# Reshaping a minibinder for a Nocardia ESX-1 secretion-associated protein

The target, an ESX-1 secretion-associated protein from Nocardia: MGDILQADLDTLHQLGGTLTGHADAIGKITISATVTMPDSPLSNASTQVSDAVIKAYGLIGGNIRQMADATNTAAKTYEEVEQLFADQLRRYTHGEPPR

The starting minibinder, 90 residues long: LSKEKIKEKLEKIKKLIEKFEEGKERIEEMIEEAQEIYEEIKKENNIDPSSKAHIMAVILELLEILKEDYKDIDKVIEELKKILKKIEKL

The site was a long, mostly helical surface rich in nonpolar side chains. The binder's first helix ran past target L84, T77, M67, I60 and V49, and its second returned past target T36, Y57, H22, L15 and D8. Each trial was compared with the best design so far, called the reference. All structures and binding effects here were computed, and none was measured.

## Trial 1: Positions 6, 9 and 13

Engineered into the reference, three swaps, I to V at position 6, K to Y at position 9 and I to F at position 13, were predicted to loosen binding. Binder V6 lost target L84 and F85, and binder F13 lost target A74. Binder Y9 kept a hydrogen bond to target E80 but could not replace lysine's salt bridge. Any of these losses could have contributed, and the swaps were dropped.

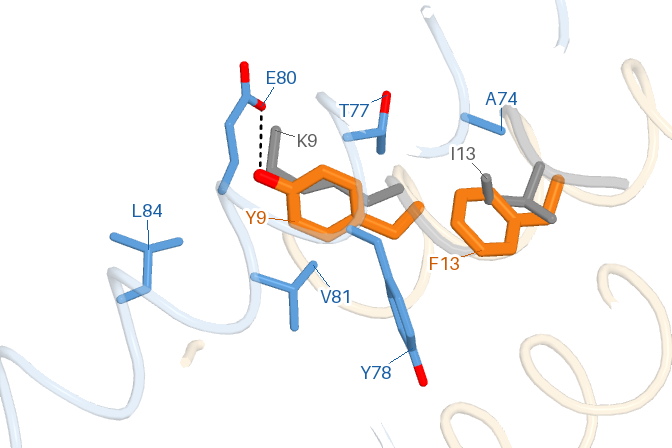
K to Y at position 9 and I to F at position 13, with old side chains gray, new ones orange and target residues, including T77, Y78 and E80, blue. The close-ups each come from a single predicted structure, whose polar contacts are dashed; the text goes by what most predictions agree on, which may be fewer bonds.

## Trial 2: Position 9

Carrying K to P at position 9, the modelled complex appeared less stable than the reference. The salt bridge to target E80 and the packing against V81 and L84 disappeared, leaving only a brush with T77. Proline also disrupts helices, so both lost contacts and backbone strain were plausible causes. Lysine stayed.

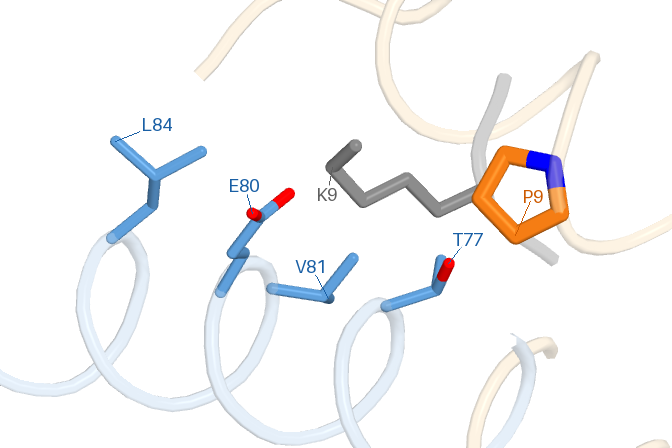
K to P at position 9, beside target T77, E80, V81 and L84.

## Trial 3: Position 37

With I to V at position 37, predicted engagement with the target remained steady. Isoleucine had only grazed target V49, and the shorter valine made no lasting contact, so there was apparently little to lose. The reference was unchanged.

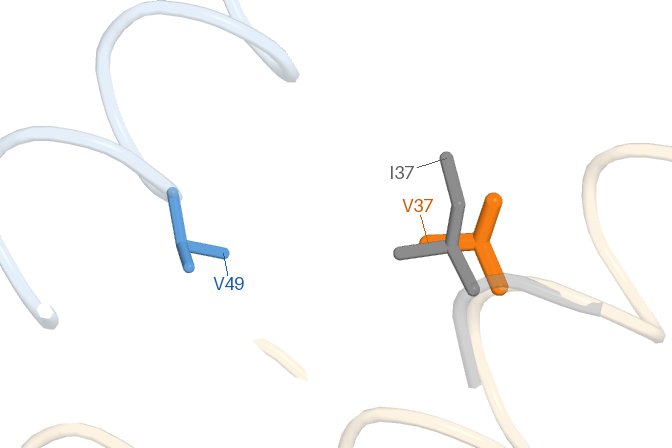
I to V at position 37, with target V49.

## Trial 4: Position 61

Swapping E to D at position 61 was predicted to preserve binding. Glutamate had rested against target I29, which the shorter aspartate scarcely reached. Binder D69 also lost its hydrogen bond to target H22, suggesting that neither contact was essential. The swap was not kept.

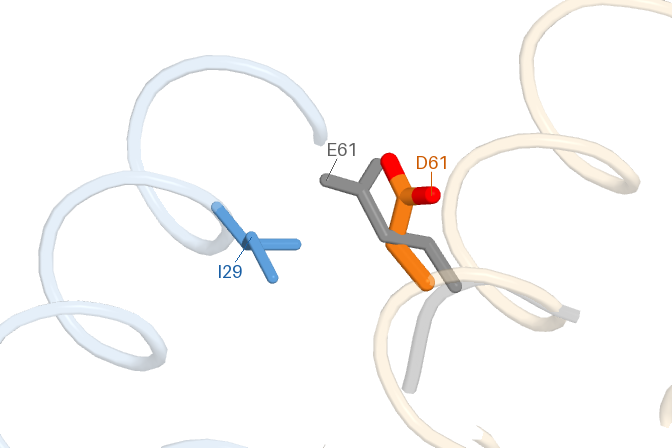
E to D at position 61, with target I29.

## Trial 5: Position 68

With E to L at position 68, the computed complex looked as stable as the reference. Leucine settled against target H22, which glutamate had only skimmed, while binder D69 gained target L19 and binder V58 lost target A33. The added nonpolar contact brought no evident net benefit, and glutamate stayed.

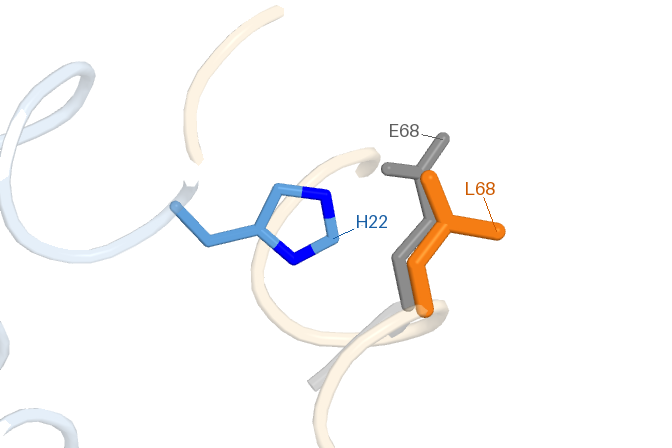
E to L at position 68, beside target H22.

## Trial 6: Position 30

After M to Q at position 30, engagement was predicted to intensify. Both side chains lay against target I60. Elsewhere the contacts shifted much as in trial 5, so they did not explain the gain. Glutamine's amide can form hydrogen bonds, and in later models it did so with target N63 and the backbone of L59, a possible reason. This variant became the reference.

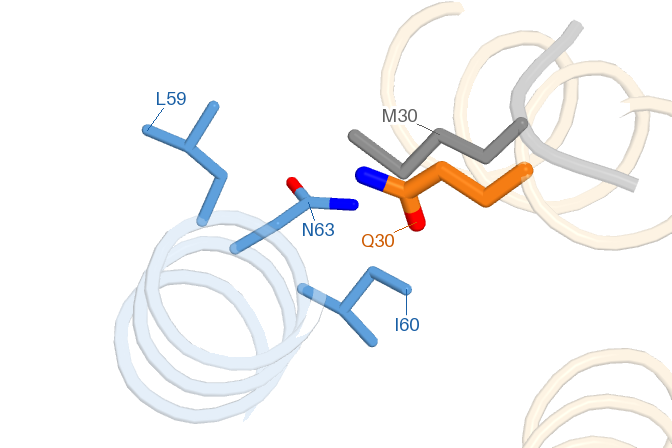
M to Q at position 30, near target L59, I60 and N63.

## Trial 7: Positions 6, 83 and 87

Introduced together, I to Y at position 6, I to M at position 83 and I to Q at position 87 preserved predicted binding. Binder Y6 only brushed target V81 and L84, binder M83 retained just target Y78, and binder Q87 just target V81. New packing of binder K19 against target M67 and A70 may have offset the thinner contacts. None of the swaps was kept.

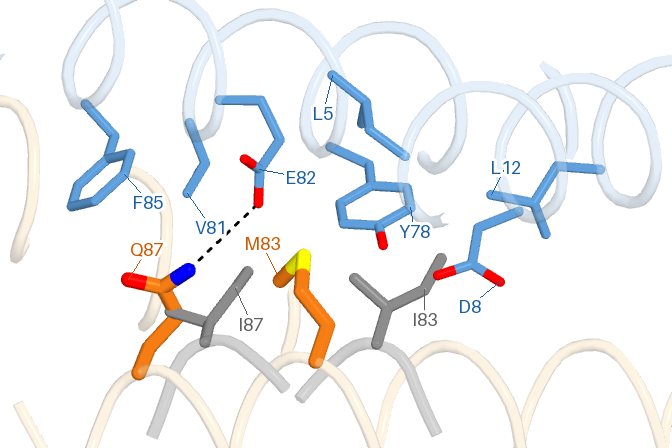
I to M at position 83 and I to Q at position 87, among target L5, D8, Y78, V81 and F85.

## Trial 8: Positions 58, 80 and 86

Carrying V to L at position 58, L to F at position 80 and K to F at position 86, the modelled complex appeared far less stable than the reference. Binder L58 shifted its packing from target Y57 to S32 and A33. Binder F80 lost target Y78, and binder F86 met target F85 in place of the salt bridge to D8.

The added bulk may have disturbed the fit, and the lost charge pair may have mattered too, but no swap was tested alone. All were discarded.

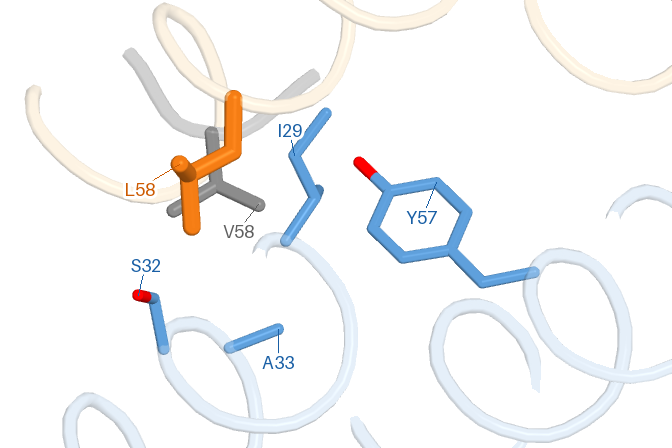
V to L at position 58, near target I29, S32, A33 and Y57.

## Trial 9: Positions 58, 69 and 72

The variant with V to S at position 58, D to A at position 69 and D to E at position 72 was expected to engage the target more strongly. The hydroxyl of binder S58 added a hydrogen bond to target Y57. Binder A69 gave up the hydrogen bond to target H22, but the longer binder E72 took it over and also reached target T18. The credit belonged to the set, which entered the reference together.

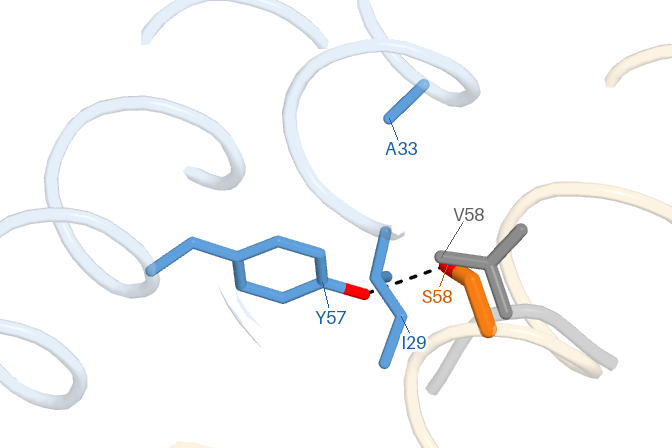
V to S at position 58, near target I29, A33 and Y57.

## Trial 10: Position 51

Built into the reference, S to Y at position 51 tightened predicted binding. Serine had made no persistent contact. Tyrosine lay against target T36, M37, P38 and S50, and hydrogen-bonded to S50 and the backbone of A33. Its large ring probably bridged a gap that serine could not span. The swap was carried forward.

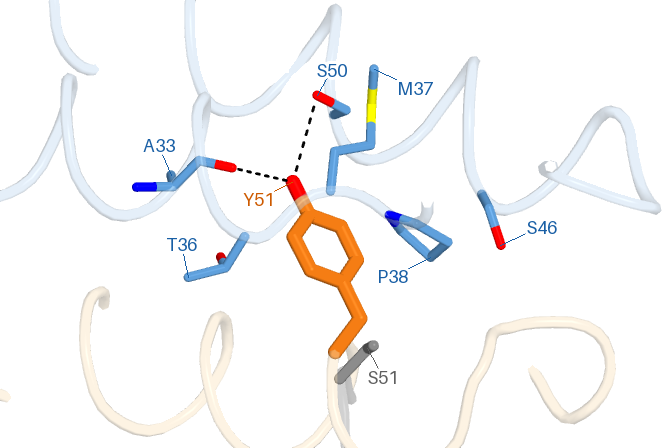
S to Y at position 51, among target A33, T36, M37, P38 and S50.

## Trial 11: Position 62

With L to V at position 62, the computed complex appeared more stable than the reference. Valine kept target Y57 and I60 and exchanged I26 for I29, while binder A69 gained contact with target I64. A side chain branched close to the backbone may have fitted this nonpolar patch better than leucine. Valine joined the reference.

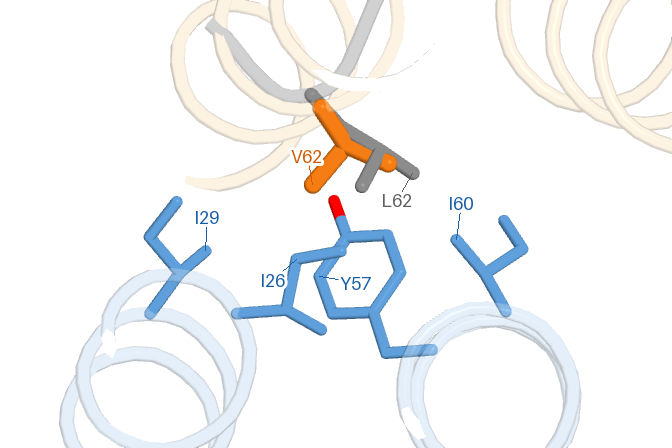
L to V at position 62, among target I26, I29, Y57 and I60.

## Trial 12: Positions 20, 41 and 62

With F to L at position 20, I to M at position 41 and V to I at position 62, predicted engagement held steady. Binder L20 lost target T71, binder M41 stayed on target V49, and binder I62 added target I26. Isoleucine branches near the backbone as valine does, consistent with the previous inference, although opposing effects could have cancelled. The reference stood.

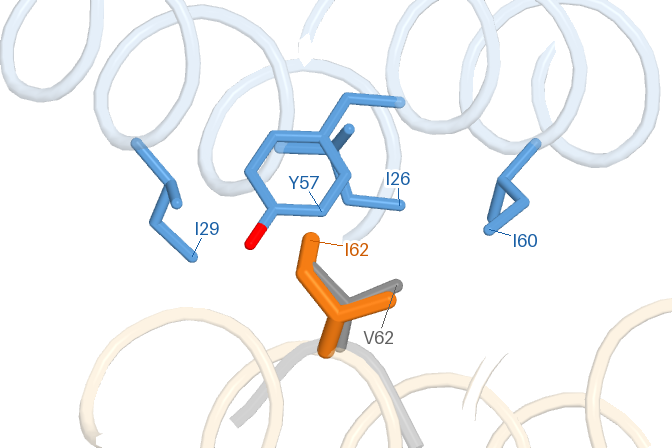
V to I at position 62, among target I26, I29, Y57 and I60.

## Trial 13: Position 20

On its own, F to L at position 20 was predicted to preserve binding. Leucine again kept target M67 and A70 while losing T71, and binder I13 gained target Y78. An aliphatic side chain apparently served as well as the aromatic ring. Phenylalanine stayed.

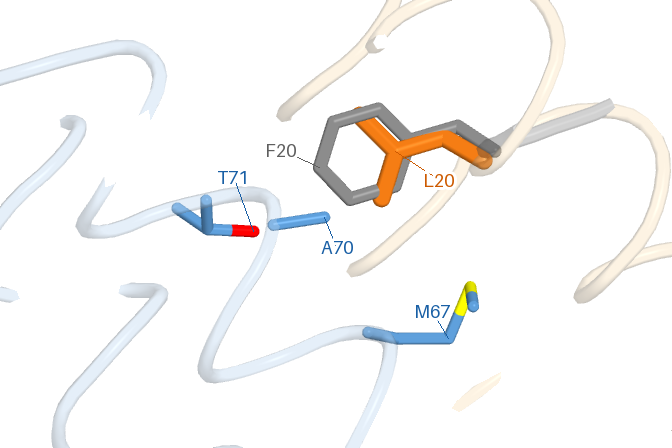
F to L at position 20, beside target M67, A70 and T71.

## Trial 14: Position 41

Carrying I to T at position 41, the modelled complex seemed as stable as the reference. Threonine is more polar but retains a methyl group, and it still lay against target V49. Together with the methionine of trial 12, this suggested a permissive position. The swap was not adopted.

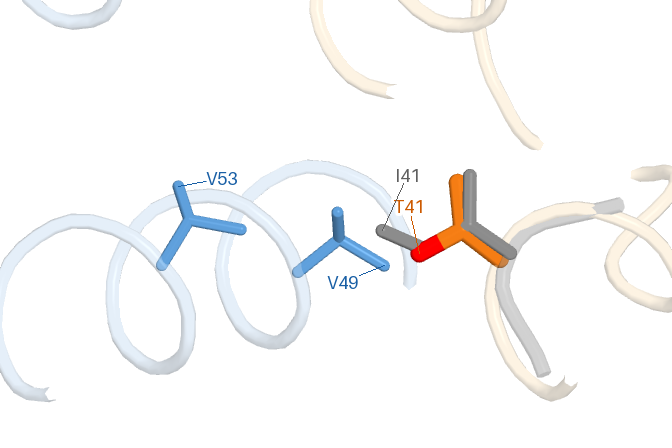
I to T at position 41, near target V49 and V53.

## Trial 15: Position 66

After L to A at position 66, engagement was expected to remain steady. Leucine had rested on target I60, whereas alanine only grazed I60 and I64. New contacts, including binder I27 with target I64, may have compensated. Binder Y51 also lost its hydrogen bonds, hinting that its remaining packing mattered more. Leucine was retained.

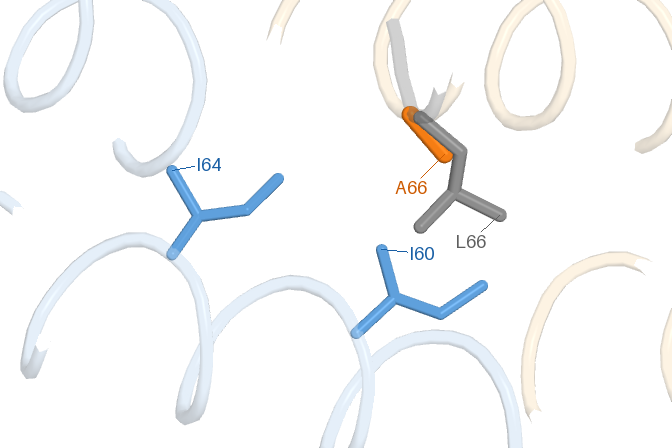
L to A at position 66, near target I60 and I64.

## Trial 16: Position 6

Engineered into the reference, I to M at position 6 left predicted binding about the same. Methionine kept target L84 and F85 and extended to V81. Either nonpolar side chain seemed adequate for this patch, and isoleucine stayed.

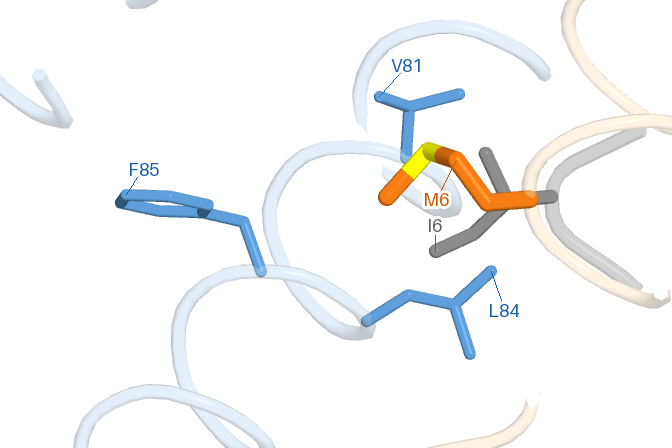
I to M at position 6, beside target V81, L84 and F85.

## The resulting design

The best design overall came from trial 11: LSKEKIKEKLEKIKKLIEKFEEGKERIEEQIEEAQEIYEEIKKENNIDPSYKAHIMASILEVLEILKEAYKEIDKVIEELKKILKKIEKL

It carried Q30, Y51, S58, V62, A69 and E72 in place of the starting residues. Its predicted binding was far better than the starting design's, and its interface was modelled with confidence.

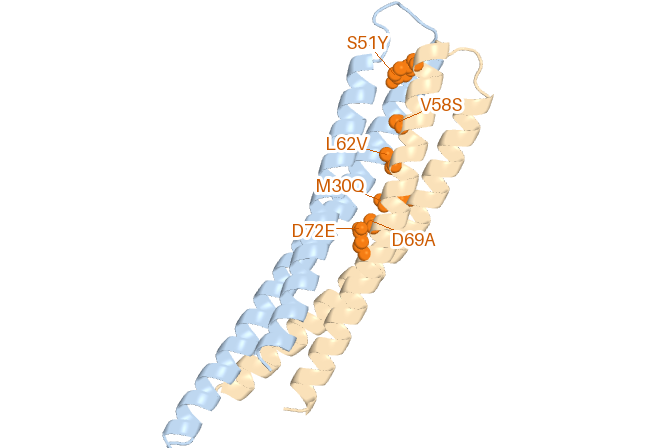
The whole final complex, with the target pale blue, the binder pale orange and side chains that differ from the start as orange spheres.

## What this target wants from a binder

The predictions favored a long nonpolar face with polar partners at particular spots, and the gains came from its middle and from near the turn between the helices. Single swaps supported glutamine at binder position 30 beside target I60 and N63, tyrosine at 51 against target T36 to P38, and valine at 62 among target I29, Y57 and I60. Serine at 58, alanine at 69 and glutamate at 72 were favored as a group, supplying hydrogen bonds to target Y57 and H22.

The models also favored keeping binder K9 and K86 opposite target E80 and D8, although neither salt bridge was tested cleanly. Binder positions 6, 20, 37, 41, 61, 66 and 68 each tolerated a swap without benefit, so extra contact alone was a poor guide. The changes to avoid, as predicted, were proline at 9, aromatics at 9 and 13 combined with valine at 6, and bulky nonpolar replacements at 58, 80 and 86 together.